Interviewer: The target is an intein C-terminal splicing domain-containing protein from Methylomonas.

Target sequence: MAKRIVWKHNNVVSLKLREDLYSLGQMLGRATMRFFNITSGDGNWHNIDLNEVDPIFTLFIGNIVLHNLADKKVSDKDVKPSVAPCEPYWIDAKLNFDGGYPFKGGKLIDIGTEGNICTTEGRVVQEDLSLPADKEIIETYQLTNMWGDVDVRDRLLHFFDTGKDDDFLKKKVFPGYGTEHPV

Starting nanobody binder, numbered sequentially: DVQLVESGGGLVQPGGSLRLSCAASGRTISDFTTGWFRQAPGKAREFVVAIDWDGDTYDAVSLEGRFTISRDNAKNTVYLQINSLRPEDTAVYYCASMYDFDDLLPDFPRFYFYWGQGTLVTVSS

Predicted complex (target, then binder):
């Protein structure tokens, strides 16, 4: 009995990453989802308070995540949603058609905690982010690009399998991102 | 592992026509909204046209209907037909794909996830 999962602020979905691995995502502002550092082997959830669970990241996502990755909506009785405000700061990748991949570099924007990433340009906080000068900003904030089901699944699987986040798109936008340097 | 590859660019005379192709691999093209953007050197990028997963099309009003998008699901390819070419249409043309979300505007390049390498269209002056 499959039900269409509708987008609603603070709805929580169980995400099936593979046969024995599920996780949780919370719907936030329009088309954004917060993903949490918690797993279940069978997709059953009981007495979870997302205010006590570390988030991994918040991403702008397409409908296909709800159709193909989300297994079911979980009830507020089983999982209490996080009350943390929506993330106001994002990285807007710059389109750069200089003979390579079109996204080269980006700017830090502020869409506010009530902003709609789908329709809001955002206030430019910092132009021309670059490595290494802006490493902390680039590591901290997410790109505004829309993630699909397979891309989210693979990114979450990598995180749960290794303990490290691998943002492959950010590597394309900021060459050298994720490169370790000796201390 | 989605790739988009544009083809069909070249040198054409004003008033001519050209058809660009955007061949997709790694995923079915009808899972996306696919759009065309263009950029002349030193100018801002410009939305041209898009076709969504339902087959609805979206045009930039300033282009006066000279640009038509279509999709062939059997070939996993999106086409851009450009008619009545003008010197100001000279640009690199990029196809791009975004996942769909309700009421999402297809002319916002920030939301497009996959992009092709571009194909150059030159209209002789």
């Amino acid at each position: 009995m499959a039900k269409r999962i509708v987008w609603k602020h603070n709805n929580v979905v169980s995400l099936k990453l593979r046969e024995d691995l599920y996780s949780l995502g919370q719907m936030l502002g329009r088309a954004t989802m917060r993903f949490f550092n918690i797993t279940s082997g069978d997709g059953n959830w009981h007495n979870i308070d997302l205010n006590e669970v570390d988030p991994i990241f918040t991403l702008f996502i397409g409908n296909i995540v709800l159709h193909n990755l989300a297994d079911k909506k979980v009830s507020d009785k089983d999982v209490k949603p996080s009350v943390a405000p929506c993330e106001p700061y994002w990285i807007d990748a710059k389109l750069n058609f200089d003979g390579g991949y079109p996204f080269k570099g980006g700017k830090l924007i502020d869409i506010g905690t009530e902003g709609n990433i789908c329709t809001t340009e955002g206030r430019v906080v910092q132009e021309d982010l670059s490595l290494p000068a802006d490493k902390e900003i680039i590591e901290t904030y997410q790109l505004t690009n829309m993630w699909g089901d397979v891309d989210v699944r693979d990114r979450l699987l990598h995180f749960f399998d290794t303990g490290k986040d691998d943002d492959f798109l950010k590597k394309k936008v900021f060459p050298g991102y994720g490169t370790e340097h000796p201390v | 592992d989605v790739q988009l590859v544009e083809s069909g660019g070249g040198l054409v005379q004003p008033g001519g026509s050209l058809r660009l192709s955007c061949a997709a691999s790694g995923r079915t093209i009808s899972d996306f909204t696919t759009g065309w953007f263009r950029q002349a050197p030193g100018k801002a990028r410009e939305f041209v046209v898009a076709i969504d997963w339902d087959g609805d099309t979206y045009d930039a009003v300033s282009l006066e209907g000279r640009f038509t998008i279509s999709r062939d699901n059997a070939k996993n390819t999106v086409y851009l037909q450009i008619n009545s070419l003008r010197p100001e249409d000279t640009a690199v043309y990029y196809c791009a794909s975004m996942y769909d979300f309700d009421d999402l505007l297809p002319d916002f390049p920030r939301f497009y996830f996959y992009w092709g390498q571009g194909t150059l269209v030159t209209v002789s002056s």

Designer: Every structure and outcome here is computed rather than measured, and may be mistaken.

Interviewer: Can I order Asp31Gln, Phe108Gln and Pro109Leu without worrying about losing binding?

Designer: Yes, predicted binding improves greatly, making this the running best. In CDR3, Leu109 rests against target Phe97 and Pro102, whereas proline touched Leu95. Gln108 gives up phenylalanine's packing on target Thr119 and Glu121, and CDR1 position 31 remains peripheral. Leucine plausibly suits that hydrophobic patch, but no substitution can be credited alone.

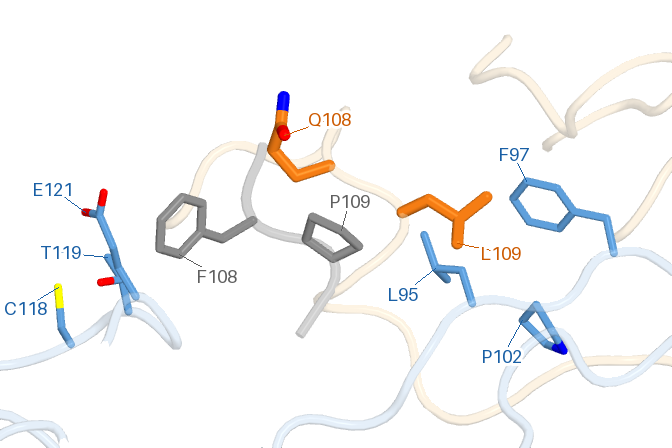
Pro109Leu and Phe108Gln near target Leu95, Phe97, Pro102 and Thr119, with old side chains gray, new ones orange and target residues blue. Only one of the repeated predictions is pictured each time, with dashes for its possible hydrogen bonds; a bond that most other predictions lack is treated as absent in the text.

Interviewer: True or false: Gln31Leu with Gln108Phe would cost the running best some binding.

Designer: True, predicted binding falls. Leu31 settles against target Ile64, and Phe108 against Cys118, Thr119 and Thr120, where the glutamines did little. However, the binder shifts, and its Arg27 trades target Asp151 for Asp149. Added packing may not repay that rearrangement.

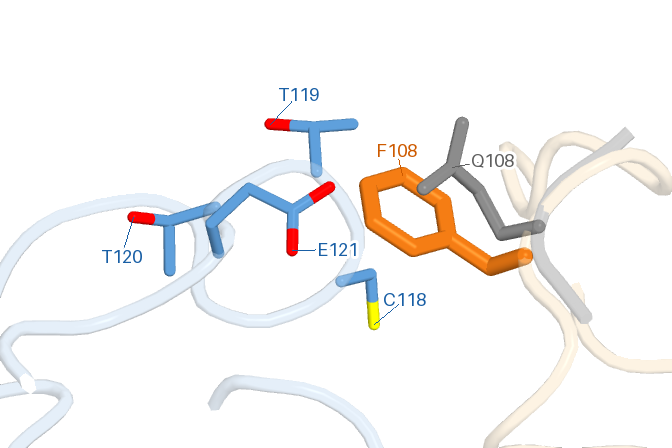
Gln108Phe near target Cys118, Thr119 and Thr120, with the old binder overlaid on the new pose.

Interviewer: Evaluate the effect of Gln108Phe and Phe113Met on affinity.

Designer: Predicted affinity decreases sharply. Phe108 reaches target Thr119. In CDR3, Met113 keeps the backbone hydrogen bond to target Tyr101 but exchanges Ala93, Phe103, Asn145 and Leu169 for Trp147, Asp151 and Phe168. The binder moves, and its framework loses contacts with target Phe97, which may contribute.

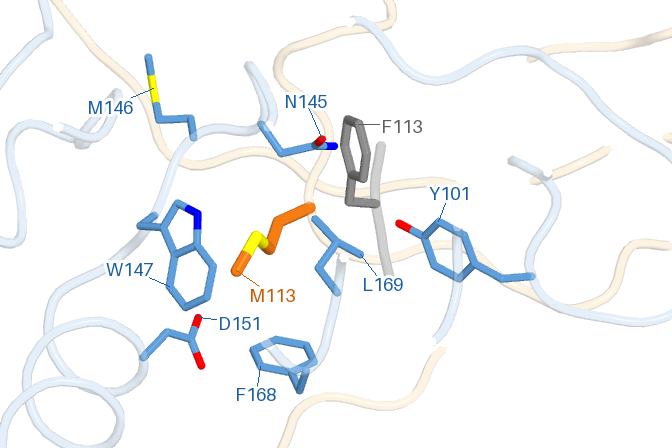
Phe113Met near target Tyr101, Trp147, Asp151 and Phe168.

Interviewer: Does Arg27Thr with Tyr99Lys strengthen the binder's hold?

Designer: No, predicted binding is much weaker, with no reliable placement of the binder. Arg27 in CDR1 had formed salt bridges with target Asp151 and Asp154. Tyr99 in CDR3 had nestled against target Ile64, Met146, Trp147 and Gly148. Threonine lacks the charge, and lysine probably suits that largely nonpolar surface poorly.

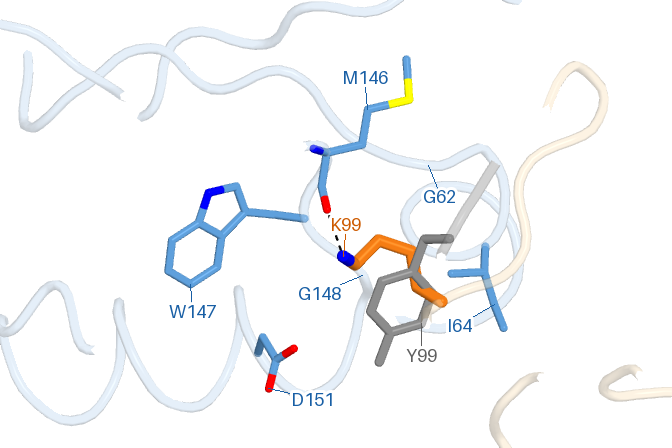
Tyr99Lys with target Ile64, Met146, Trp147 and Gly148.

Interviewer: Good or bad for binding: Phe101Asn with Phe113Met?

Designer: Bad, according to the prediction. In CDR3, Phe101 covered target Trp7, Ala31, Gly62, Asn63 and Met146. Asparagine retains only Ala31, adding a hydrogen bond to the Ile61 backbone, perhaps poor compensation for the lost hydrophobic cover. Met113 loses the bond to target Tyr101, and the pose changes.

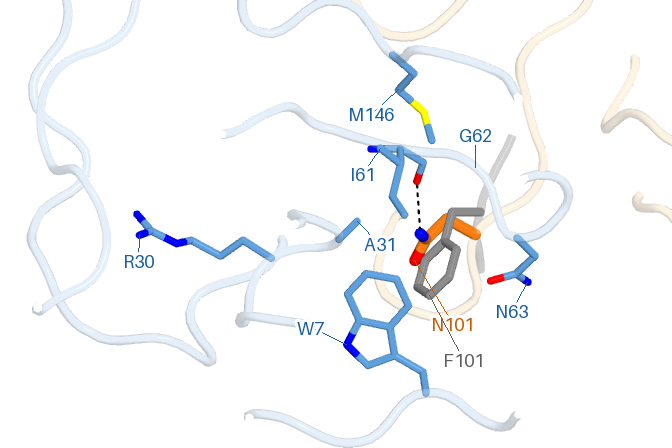
Phe101Asn near target Trp7, Ala31, Ile61 and Met146.

Interviewer: Can I order Phe101Asn, Arg110His and Phe113Met without risking binding?

Designer: No, binding is expected to drop steeply. Asn101 makes the same trade, and Met113 retains only target Asn145 and Leu169. At CDR3 position 110, histidine merely grazes the target, as arginine did, so its own contacts don't explain the larger drop.

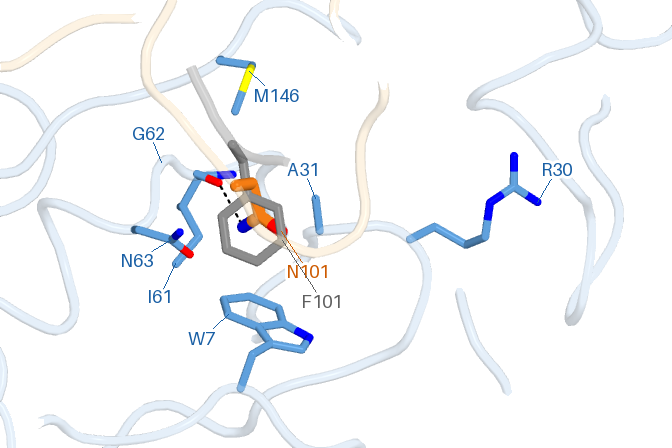
Phe101Asn beside target Ala31, Ile61, Gly62 and Asn63.

Interviewer: True or false: Thr28Pro, Gln108Phe and Leu109Glu would cost binding.

Designer: True, the predicted loss is large. Position 28 in CDR1 has no lasting contact either way, and Phe108 only brushes the target. Glu109 leaves target Phe97 and Pro102 for Leu95. A carboxylate against that hydrophobic surface is probably costly.

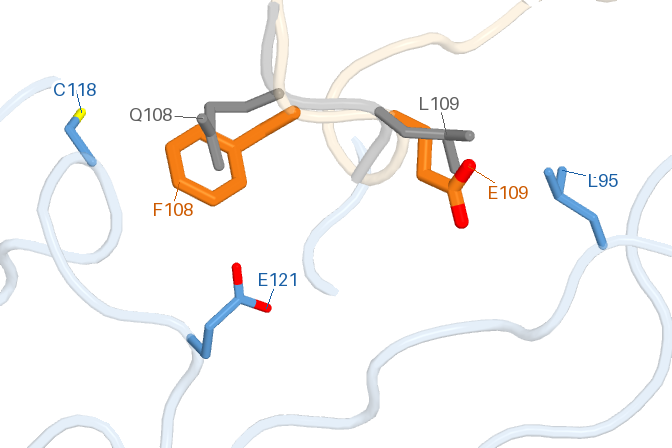
Leu109Glu and Gln108Phe near target Leu95, Cys118 and Glu121, with the old binder overlaid on the new pose.

Interviewer: Evaluate the effect of Gln31Leu, Gln108Phe and Arg110His on affinity.

Designer: Computed affinity decreases greatly. Leu31 meets target Ile64, Phe108 meets Cys118, and His110 hydrogen-bonds to Asp92, all previously quiet positions. Yet the binder shifts and loses framework contacts with target Phe97. This falls further than Gln31Leu with Gln108Phe did, suggesting histidine adds a penalty.

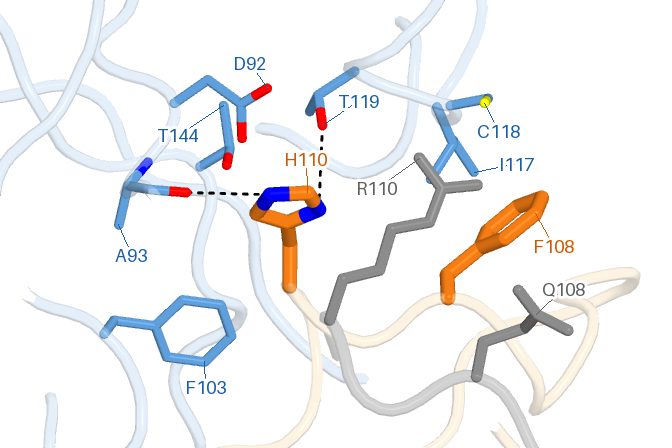
Arg110His and Gln108Phe near target Asp92, Cys118 and Thr144.

Interviewer: Do Phe101Asn, Leu104Val and Gln108Phe tighten the hold?

Designer: No, modelled binding gets far weaker. In CDR3, Val104 sits closer to target Cys118 and Met146 than leucine did, while Phe108 scarcely reaches Cys118. Asn101 bonds to the target's Ile61 backbone but abandons Trp7 and Ala31, again suggesting that a polar group suits this site poorly.

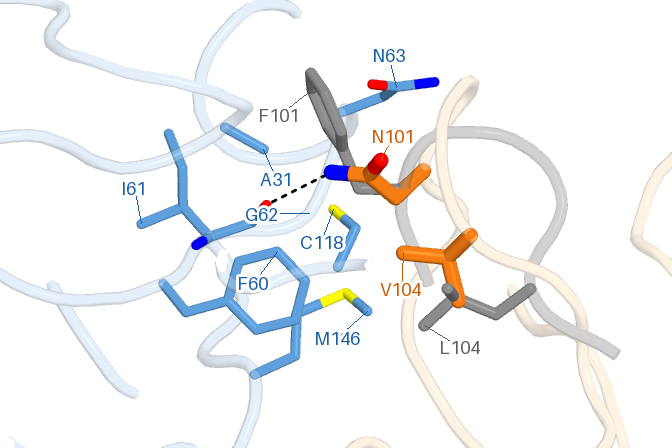
Phe101Asn and Leu104Val near target Ile61, Cys118 and Met146.

Interviewer: Good or bad: Arg27Met, Tyr112Gly and Phe113Met?

Designer: Very bad in the prediction, which yields no trustworthy pose. Methionine cannot replace Arg27's salt bridges to the target's aspartates. Tyr112 only skimmed target Phe103, but glycine might loosen CDR3, and Phe113's ring goes too. The effects can't be separated.

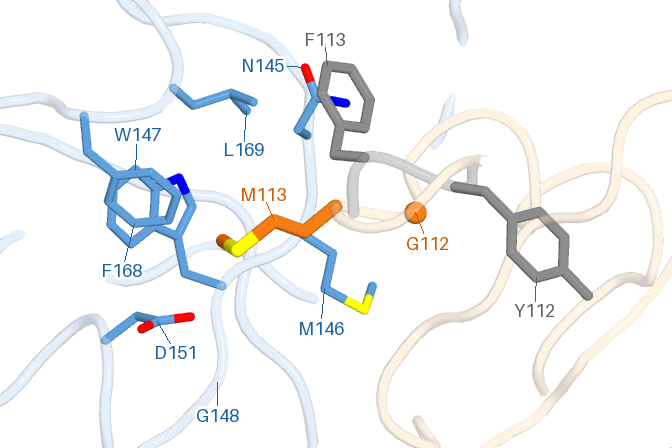
Phe113Met and Tyr112Gly with target Asn145, Trp147 and Leu169.

Interviewer: Can I safely order Arg27Asn, Arg110Met and Phe113Leu?

Designer: No, binding likely drops a great deal. Met110 gains packing on target Thr144, but Leu113 keeps only Leu169, and Asn27 makes no stable contact. The binder repositions, possibly because it lacks a positive charge facing the acidic patch.

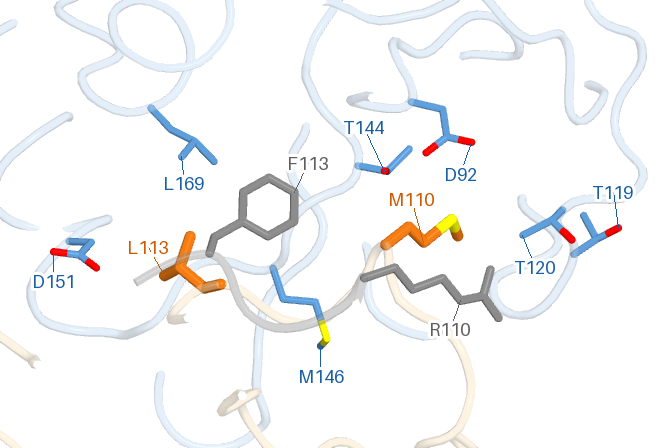
Phe113Leu and Arg110Met near target Thr144 and Leu169.

Interviewer: True or false: Asp100Lys, Leu104Tyr and Tyr114Asp would cost binding.

Designer: True, predicted binding falls heavily. Within CDR3, Lys100 loses the backbone hydrogen bond to target Asn63, and Tyr104 loses leucine's light touch on Cys118 and Met146. Tyr114 had hydrogen-bonded to target Asp151 and leaned on Phe168 and Leu169. Aspartate instead brings a negative charge near Asp151, which probably repels it.

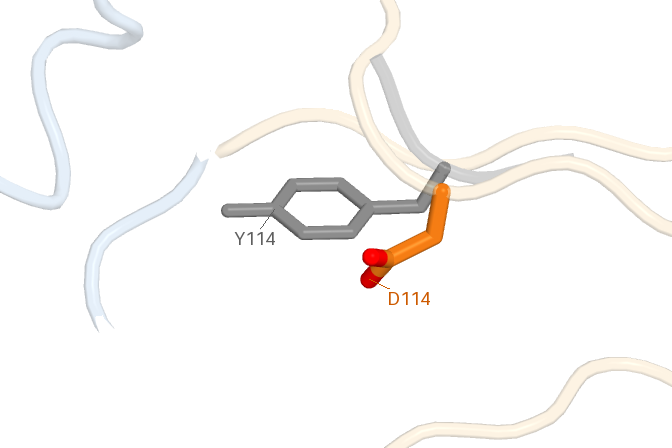
Tyr114Asp, with the old binder overlaid on the new pose and no target residue close enough to draw.

Interviewer: Evaluate the effect of Arg27Asn and Asp100Pro on affinity.

Designer: Expected affinity decreases markedly. Pro100 preserves the backbone bond to target Asn63, whereas Asn27 forfeits the salt bridges to Asp151 and Asp154, and the binder moves. Charge loss is the more visible cause, though proline could also strain the loop.

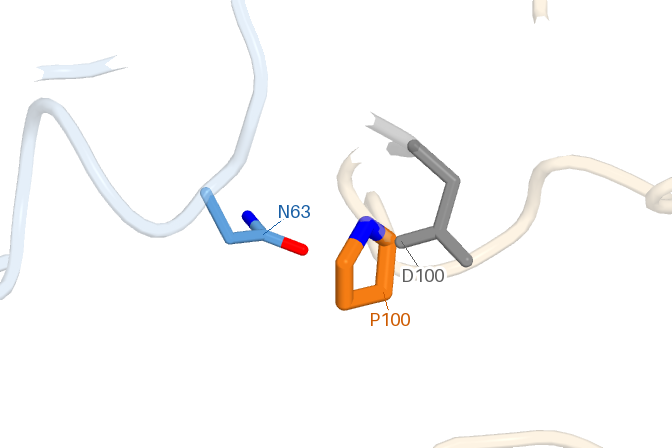
Asp100Pro beside target Asn63.

Interviewer: Does Phe101Ile with Phe113Gly strengthen the hold?

Designer: Yes, predicted binding strengthens, and this becomes the running best. Ile101 keeps target Ala31 and Met146 and picks up Phe60, staying hydrophobic where asparagine did not. Gly113 surrenders the ring's packing and only skims target Tyr101 and Pro102. The binder resettles, with its CDR2 Trp53 against target Asn63 and its Arg27 paired with Asp149. Removing bulk may permit that fit, but neither substitution is isolated.

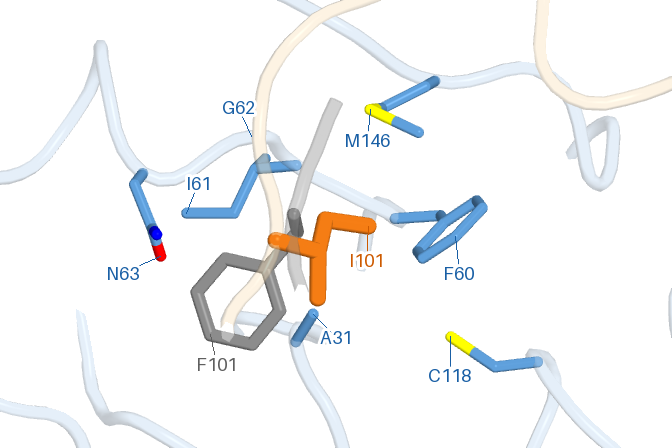
Phe101Ile near target Ala31, Phe60 and Met146.

Interviewer: Good or bad against that running best: Tyr99Arg, Asp100Lys and Asp102Gly?

Designer: Very bad, by prediction, and no dependable pose emerges. Tyr99 had packed on target Ile64, Met146, Trp147 and Gly148, while Asp100's backbone and Asp102 hydrogen-bonded to Asn63. Replacing a ring and two acids with two positive charges and a glycine probably disrupts this stretch of CDR3.

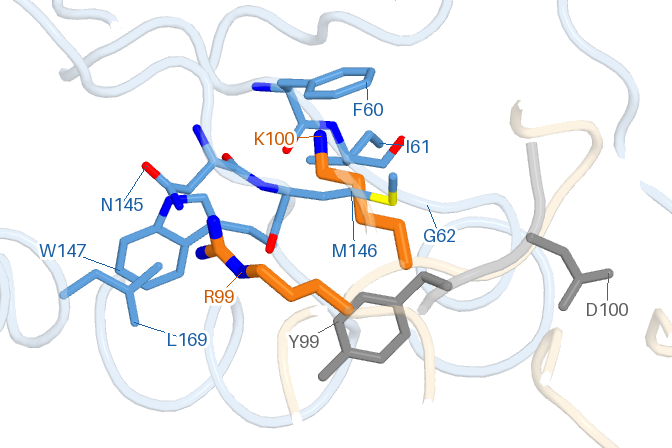
Tyr99Arg and Asp100Lys near target Met146 and Trp147, with the variant overlaid on the earlier design's pose.

Interviewer: Can I order Asp100Leu, Leu104Val and Arg110Lys without losing binding?

Designer: No, the predicted drop is large. Leu100 still bonds to target Asn63, and Val104 still touches Cys118. Lys110 exchanges arginine's bond to the target's Cys118 backbone for one to Ile117, plus a salt bridge with Asp92. These contacts don't explain the loss, but the binder shifts, pulling its Trp53 off target Asn63 and Ile64 and its Tyr99 off Trp147.

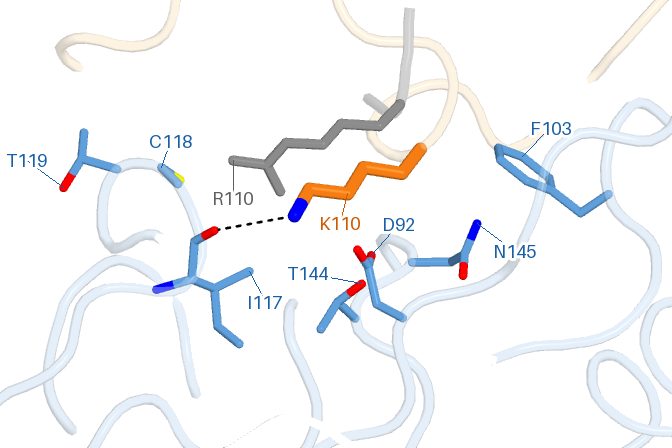
Arg110Lys near target Asp92, Phe103, Ile117 and Cys118.

Interviewer: Which design comes out best overall?

Designer: The one carrying Asp31Gln, Phe101Ile, Phe108Gln, Pro109Leu and Phe113Gly. It is predicted to bind far better than the start, with a confidently modelled interface.

Final sequence: DVQLVESGGGLVQPGGSLRLSCAASGRTISQFTTGWFRQAPGKAREFVVAIDWDGDTYDAVSLEGRFTISRDNAKNTVYLQINSLRPEDTAVYYCASMYDIDDLLPDQLRFYGYWGQGTLVTVSS

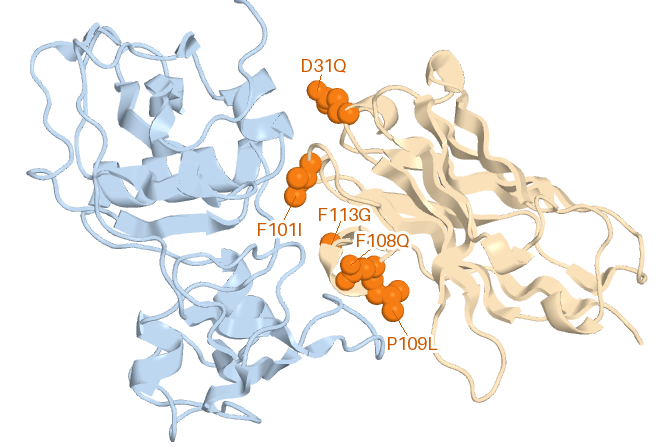
The final complex, with the target pale blue, the binder pale orange and side chains differing from the start as orange spheres.

Interviewer: What does this target want from a binder?

Designer: The predictions favor hydrophobic side chains around target Phe60, Ile64, Met146 and Trp147, supplied by binder Tyr99, Ile101, Phe111 and Trp53. Binder Leu109 and Trp115 cover the patch formed by target Leu95, Phe97 and Pro102. The predictions also favor a positive Arg27 facing the target's aspartates, and Asp100 and Asp102 hydrogen-bonding to target Asn63. Binder position 110 fares best as arginine, and 113 can do without a side chain.

They disfavor charges at binder positions 99 and 109, asparagine at 101, phenylalanine at 108 and aspartate at 114. Because the substitutions came in groups, these preferences are inferences, and extra local contacts often accompanied weaker predicted binding when the whole binder shifted.